Nanobody variants against a PIN domain-containing protein

A phenylalanine on one of the target's helices is the landmark of this site, with a glutamate next to it in the chain and a mixture of charged and nonpolar side chains nearby. The target is a PIN domain-containing protein from Alphaproteobacteria, and the binder is a nanobody (VHH) of 116 residues. All structures and effects on binding described here are computed predictions, not laboratory measurements.

Target sequence: MRRSWQKRADIMIAIDTNIVVRYLTGDHPEQSNRARSIVNEQPVFVAVTIALETEWVLRSAYGYSRFESASALRAFCGLPTVNVEDADCIAEALDLVEKSMDFGDALHLTRTAHCDGFVTFDRKLVKTAQAAGRRSVGEA

Starting nanobody: EVQLVESGGGLVQPGRSLTLSCAASGFIPSGSLVGWYRQAPGKQRELVAAIGDGRVDYADSVKGRFTISRDNAKNSIYLQMNSLRPEDTALYYCAAKDFLQNEYYWGQGTQVTVSS

In silico complex, binder last:
Amino acid sequence: MRRSWQKRADIMIAIDTNIVVRYLTGDHPEQSNRARSIVNEQPVFVAVTIALETEWVLRSAYGYSRFESASALRAFCGLPTVNVEDADCIAEALDLVEKSMDFGDALHLTRTAHCDGFVTFDRKLVKTAQAAGRRSVGEA
Amino acid sequence: EVQLVESGGGLVQPGRSLTLSCAASGFIPSGSLVGWYRQAPGKQRELVAAIGDGRVDYADSVKGRFTISRDNAKNSIYLQMNSLRPEDTALYYCAAKDFLQNEYYWGQGTQVTVSS
Repeated sequence: MRRSWQKRADIMIAIDTNIVVRYLTGDHPEQSNRARSIVNEQPVFVAVTIALETEWVLRSAYGYSRFESASALRAFCGLPTVNVEDADCIAEALDLVEKSMDFGDALHLTRTAHCDGFVTFDRKLVKTAQAAGRRSVGEA
Repeated sequence: EVQLVESGGGLVQPGRSLTLSCAASGFIPSGSLVGWYRQAPGKQRELVAAIGDGRVDYADSVKGRFTISRDNAKNSIYLQMNSLRPEDTALYYCAAKDFLQNEYYWGQGTQVTVSS
């Protein structure tokens, strides 16, 4: 089946991790200004994988704490022009970070909530998830 | 445009308590993350406690001992530090961060020294 690419009702531009990072950090004046223009001037789309990578980049490259990265990402995803893949799962994952869960782990859990359980070798994840009320998470 | 001034630091014995205060001059946007950071000599600055959009978080090393609070009427942020330990010795900074406007404000810091 051929897709019809010329019949879009309105424009939505996917953005990568670096656009989000430049927007949030402001660390490159020219690129950060351009990122802000792109995001503010039109609907943009953030894939769930871009949200995941952004959180990791803010922590690993910019020294953000987990709470800071979650706060920044929550603020960005709340912008009126920003459309996020699986937004309910991302929002719930950000809430789990407040309970000391790694964002990546939290996102894995929220995106698999339709399953009967979640198994892992990570004992810390099991403990954190069960403390947060997720009893279906168990050690492999 | 916003200035943050910390107070309440000092020299204390282990097990004692201190309250740090941060007075803000000017408006801190409601969406800003406000919090306390600390930096010990030779170490990187780390988040101690923060409030963002009604949510609070603490570094693992201070959970159960420190409490952050915010008084919007006084435009002030507080850190109650109980059961102080020598490893809590650091320069403590108040900060306000608006990630959406890239506006980051830091105080000059107040020294907390816990003798061992």

Numbering is sequential along each chain and follows no antibody scheme. In the starting model, the nanobody's L33 in CDR1 and A50, R55 and D57 in CDR2 gather around that phenylalanine, target F67. Framework Y37 and CDR3 K97 meet target E68, while CDR3 also extends toward target Y23, L24, R36 and L79. Each mutant is made from the running best, which is initially this design.

The first mutant carries A50V and N102E, and it is predicted to bind more weakly than the running best. Binder A50 rests against target F67, while N102 in CDR3 hydrogen bonds to target R36 and to the backbone of Y23 and L24, and lies against G26. Valine adds branched bulk, and glutamate cannot donate hydrogen bonds as an amide does. Either could matter, but the mutant cannot be placed reliably on the target, so its contacts are unknown. Neither mutation is kept.

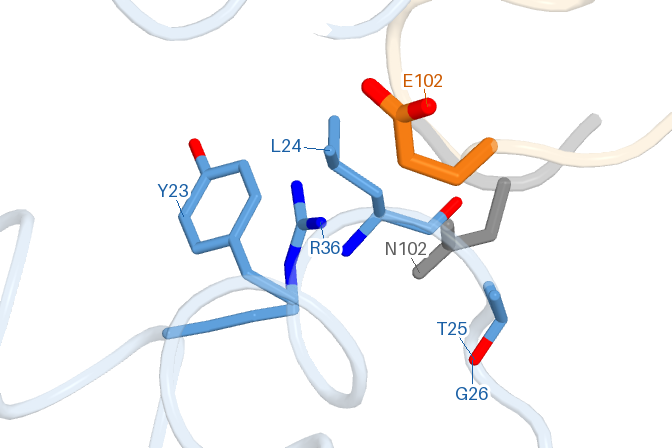
N102E laid onto the earlier design's pose, with the old side chain in gray, the new one in orange and target Y23, L24, T25, G26 and R36 in blue. These views use one predicted model apiece and draw its polar contacts as dashes; the description keeps to bonds found in a majority of the models.

Carrying D57E and N102D, the nanobody is predicted to be a much weaker binder than the running best. Binder D57, which leans on target F67, grows by one carbon, and N102 keeps its shape but trades its amide for a carboxylate. No dependable complex emerges. An acid might suit target R36, yet it would be a poor partner for backbone carbonyls. That reading fits both acids at 102, although neither is tested alone. The starting design stays.

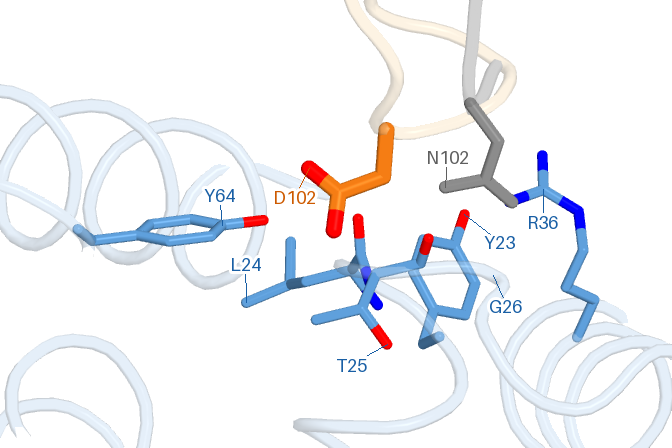
N102D laid onto the earlier design's pose, with target Y23, L24, T25, G26, R36 and Y64.

With A50G, the binder is improved in predicted binding relative to the running best. The alanine methyl in CDR2 presses against target F67, whereas glycine only grazes the ring. Less contact is therefore the better arrangement here, perhaps because the ring gains room to settle among the surrounding binder side chains. A50G is carried forward.

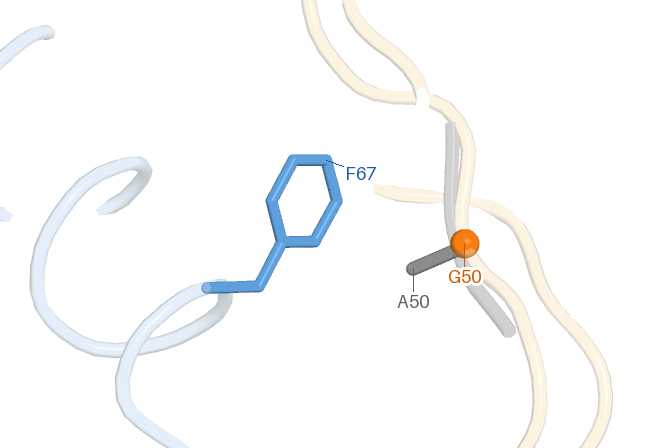
A50G beside target F67.

In the L100D variant, the binder's modelled hold on the target is far weaker. L100 in CDR3 lays its side chain on target A75 and L79 and hydrogen bonds through its backbone to target R36. Aspartate finds no lasting partner, and the nanobody adopts a different pose. Burying a charge against that nonpolar patch would be costly, which probably explains the move. Leucine stays.

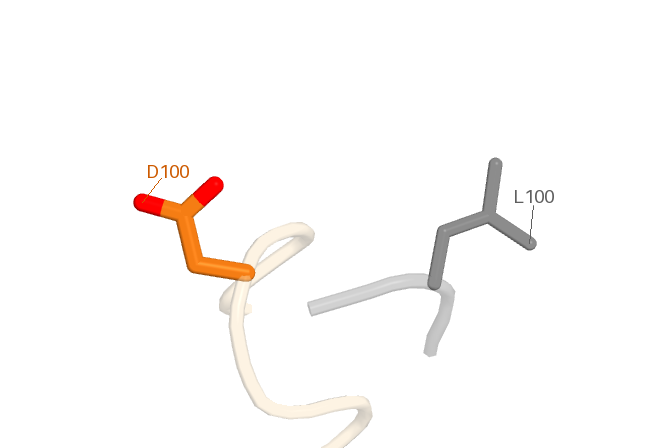
L100D, with the old binder laid onto the new pose and no target residue near enough to be drawn.

If R55S and F99Q were made, binding would be expected to suffer greatly. Binder R55 lies along target F67, R74 and E98, and in the running best it forms salt bridges with D95 and E98, which presumably offset its closeness to the positive R74. Binder F99 covers target Y64, S71 and A72. Serine gives up reach and charge, and glutamine gives up an aromatic face. The model offers no trustworthy placement, and the two losses cannot be separated. Both mutations are dropped.

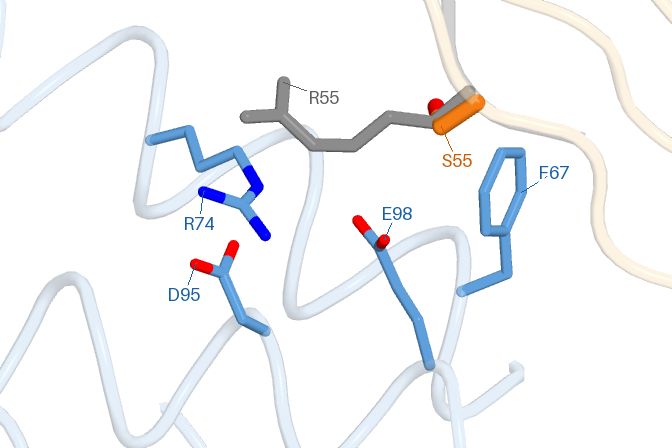
R55S laid onto the earlier design's pose, with target F67, R74, D95 and E98.

The next mutant, Y104E, is predicted to bind far more strongly than the running best. Y104 in CDR3 hydrogen bonds to the backbone of target L24, while the glutamate makes no persistent contact with the target. The contacts do not explain the gain. Removing the large ring may let the loop sit more comfortably, or the added charge may help at a distance, but both ideas are conjecture. Y104E joins A50G in the running best.

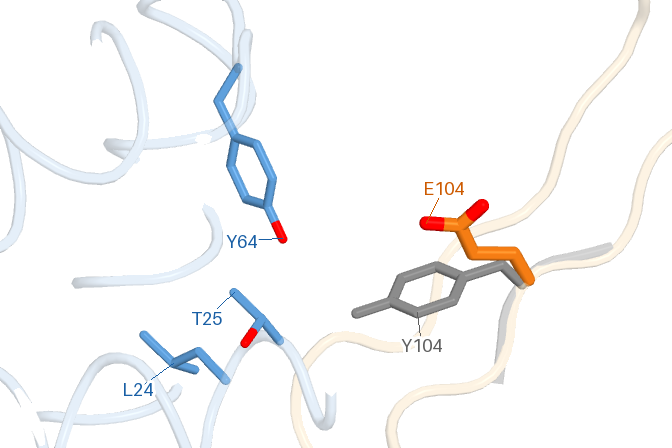
Y104E with target L24, T25 and Y64.

Carrying K97D, the nanobody is a far weaker binder than the running best in the prediction. K97 in CDR3 forms a salt bridge with target E68, and with aspartate there the binding mode becomes uncertain. The likely cause is that the reversal removes the glutamate's counter-charge and puts another acid in its vicinity. Because this mutation comes alone, the loss can be assigned to position 97, and lysine is retained.

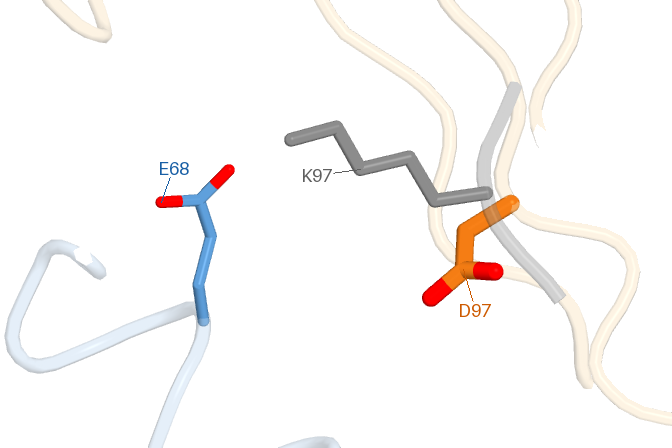
K97D laid onto the earlier design's pose, with target E68.

With S32A and G52L together, computed binding is improved relative to the running best. Binder position 32 in CDR1 has no regular contact with the target as either serine or alanine. In CDR2, G52 only brushes target F67, whereas leucine reaches target S71 and rests against it. The added surface against the helix is a plausible source of the gain, though an indirect effect of S32A cannot be excluded. Both mutations are carried forward.

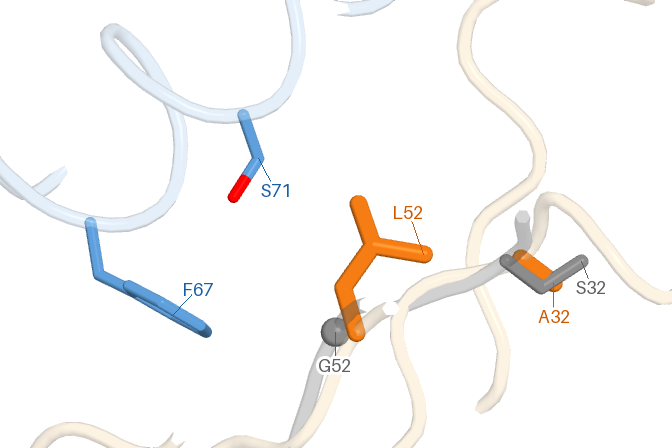
G52L and S32A with target F67 and S71.

In the I51F and R55K variant, the predicted hold on the target is much weaker. Binder position 51 skims target F67 before and after. The visible change is at 55, where lysine still touches target E98 but loses the salt bridges to D95 and E98 and the contacts with F67 and R74. This suggests that positive charge alone cannot replace arginine's broad, flat guanidinium group, although the bulkier F51 could also disturb CDR2. The pair is set aside.

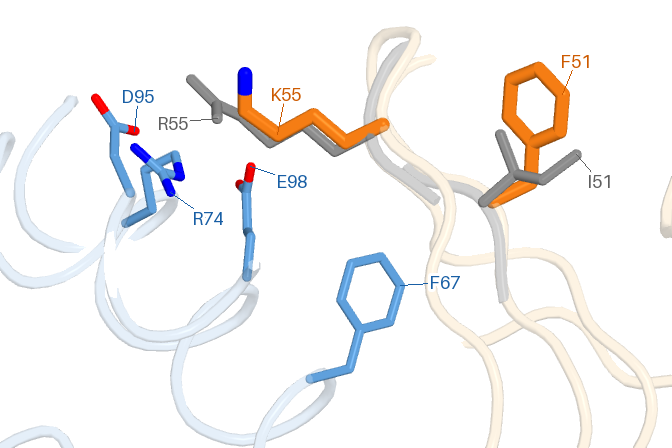
R55K and I51F with target F67, R74, D95 and E98.

Making L33I and L100E would be expected to compromise binding severely. Binder L33 sits against target F67 and E68, and L100 against target A75 and L79. The mutant has no well-defined position from which to read new contacts. Another acid at 100 probably meets the same difficulty as aspartate, while isoleucine's branch near the backbone may add a cost at 33. The running best is unchanged.

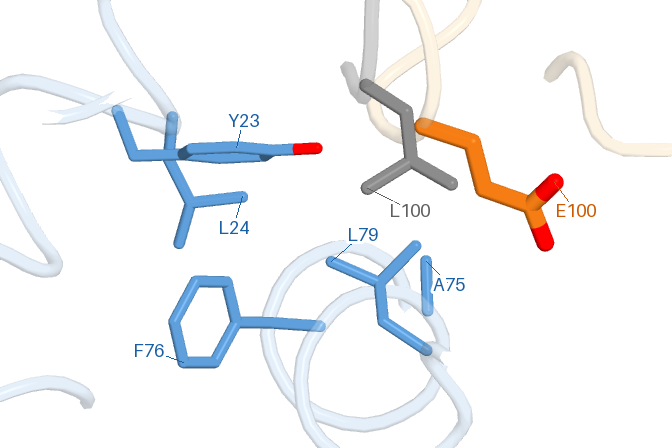
L100E with target Y23, L24, A75, F76 and L79.

The I51L mutant is predicted to bind about as strongly as the running best. Both isoleucine and leucine make only glancing contact with target F67, so exchanging these similarly sized nonpolar residues in CDR2 alters little at the interface. I51 is retained.

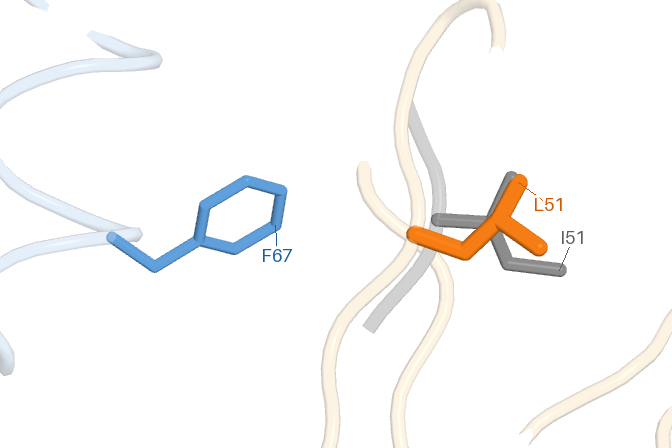
I51L beside target F67.

Carrying L52V and K97Y, the nanobody is expected to be a much weaker binder than the running best. Valine shortens the binder side chain that reaches target S71, and tyrosine cannot supply the salt bridge that K97 makes with target E68. The modelled complex is too uncertain to show what replaces them. Given K97D, the missing positive charge is a reasonable suspect, but L52V may contribute. Neither is kept.

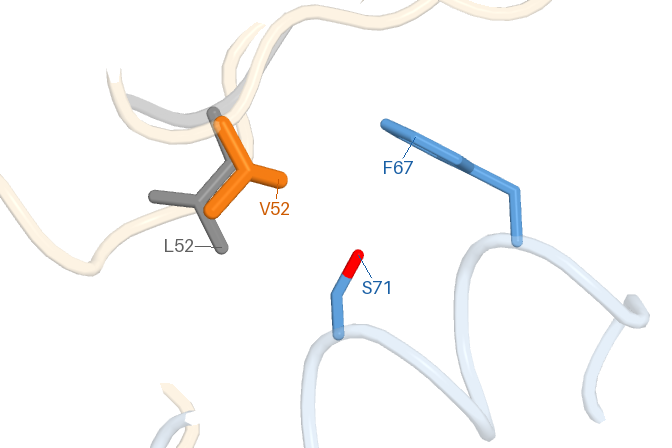
L52V with target F67 and S71.

With L33P and G50A, the binder is greatly impaired in predicted binding relative to the running best. Proline at 33 keeps contact with target F67 but exchanges E68 for S71, and both A50 and L52 of the binder now press on F67. Meanwhile framework Y37 loses its packing against target E68, and framework L47 comes away from target S65 and F67. Extra contact around the ring seems to come at the framework's expense. G50A undoes an earlier gain, and proline may also distort the backbone, so the cause may be shared. Both are discarded.

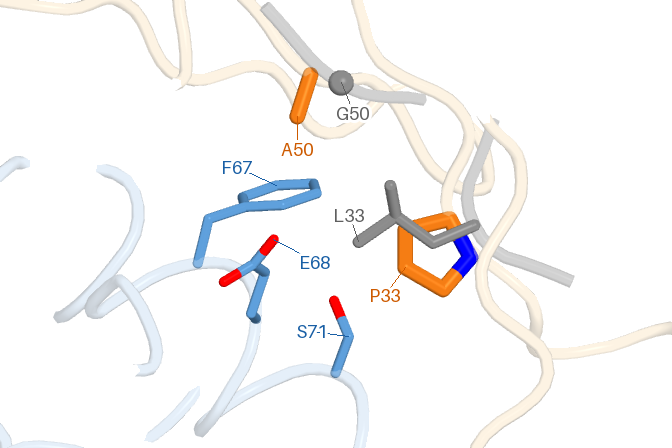
L33P and G50A with target F67, E68 and S71.

In the G50Q variant, the binder's computed hold on the target is far weaker. G50 scarcely meets target F67, and with glutamine in its place the model finds no convincing way to seat the nanobody. Crowding is the natural inference, since glycine outperforms alanine and the mutant containing valine also loses ground. Glycine stays.

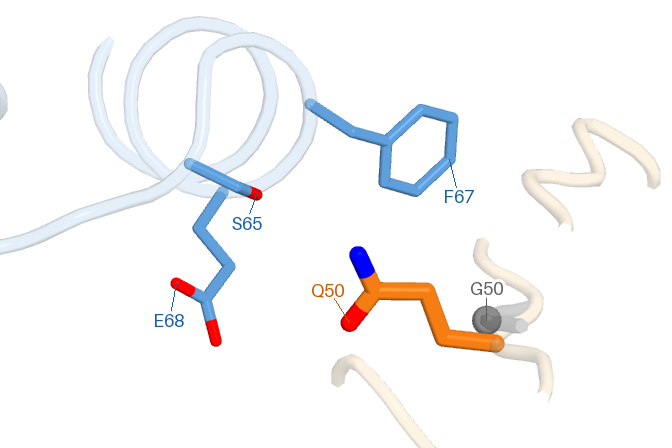
G50Q with target S65, F67 and E68.

If L52S and R55D were made, predicted binding would be heavily compromised. Binder S52 touches target F67 where leucine touched S71, and framework L47 loses target S65. Binder D55 gains a salt bridge with target R74, but it also sits close to D95 and E98, the acids with which arginine paired. Repulsion from them probably outweighs the new attraction, though the smaller residue at 52 may share the blame. Neither mutation is adopted.

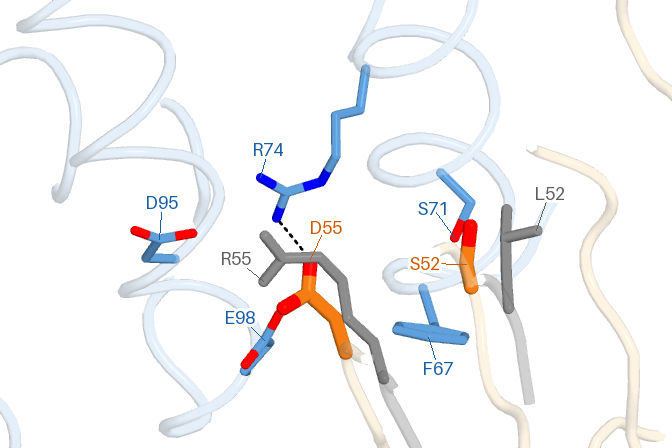
R55D and L52S with target F67, S71, R74, D95 and E98.

The mutant combining I51L and L100M is predicted to bind far more weakly than the running best. Binder L51 remains at the fringe of target F67. Methionine at 100 keeps target A75 and L79 and adds Y23, but the backbone hydrogen bond to target R36 disappears. Since I51L alone makes little difference, L100M is the likely cause. Nonpolar character is apparently not enough, and leucine's branched shape may hold the loop where that bond can form. The running best stands.

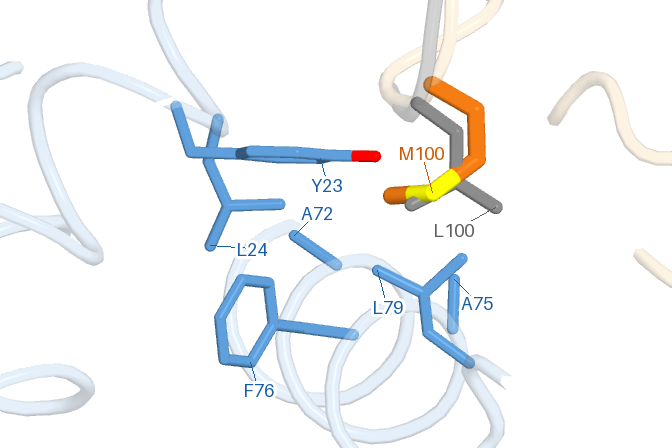
L100M with target Y23, L24, A72, A75, F76 and L79.

Carrying V56T, the nanobody is predicted to be much the same binder as the running best. This CDR2 position is only in marginal contact with target F67 as either residue. Threonine preserves valine's branched shape, and its hydroxyl appears to bring neither benefit nor penalty. V56 is retained.

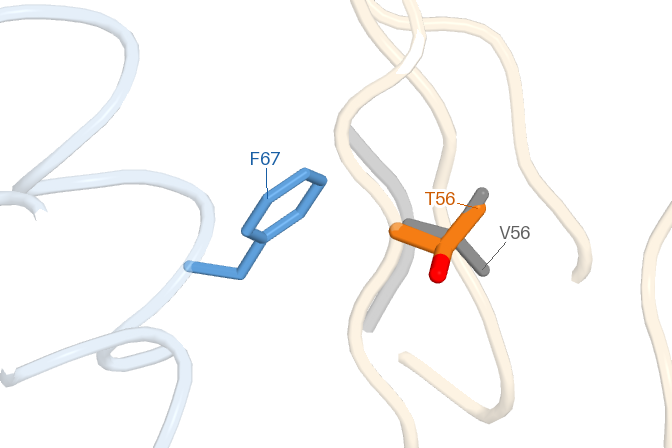
V56T beside target F67.

The best design overall carries S32A, A50G, G52L and Y104E. It is predicted to bind far better than the starting nanobody, and its interface is modelled with confidence.

Final nanobody: EVQLVESGGGLVQPGRSLTLSCAASGFIPSGALVGWYRQAPGKQRELVAGILDGRVDYADSVKGRFTISRDNAKNSIYLQMNSLRPEDTALYYCAAKDFLQNEEYWGQGTQVTVSS

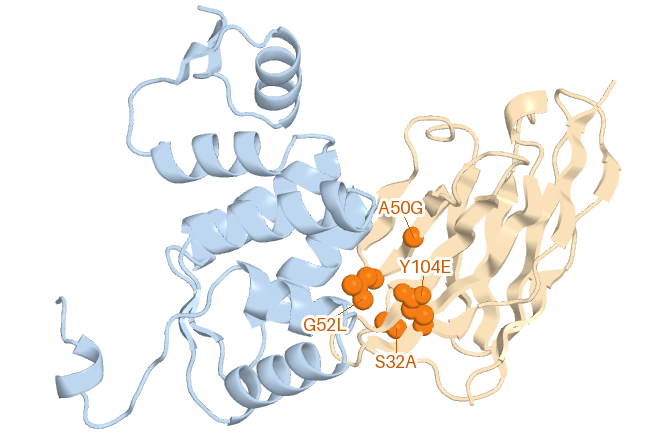
The whole final complex, with the target in pale blue, the binder in pale orange and the side chains that differ from the start as orange spheres.

The predictions favor a binder that surrounds target F67 while leaving it room. Binder L33, L47, R55 and D57 line the ring, with glycine preferred at 50, and leucine at 52, introduced together with S32A, extends the contact to target S71. Around this center the favored design matches charges: binder K97, supported by a hydrogen bond from Y37, pairs with target E68, binder R55 with target D95 and E98, and binder D57 and D60 with target R66. In CDR3 it keeps an aromatic F99 over target Y64, S71 and A72, leucine at 100 on target A75 and L79, and the N102 amide against the target backbone and R36. Single mutations support the choices at 50, 97 and 100, whereas these other preferences rest on paired mutations or on contacts alone.

The predictions also prefer glutamate to tyrosine at binder position 104, despite the lost hydrogen bond, and tolerate conservative exchanges at 51 and 56. They argue against bulk at 50, proline at 33 and acids at 55, 97, 100 or 102, and against assuming that lysine can stand in for R55 or methionine for L100.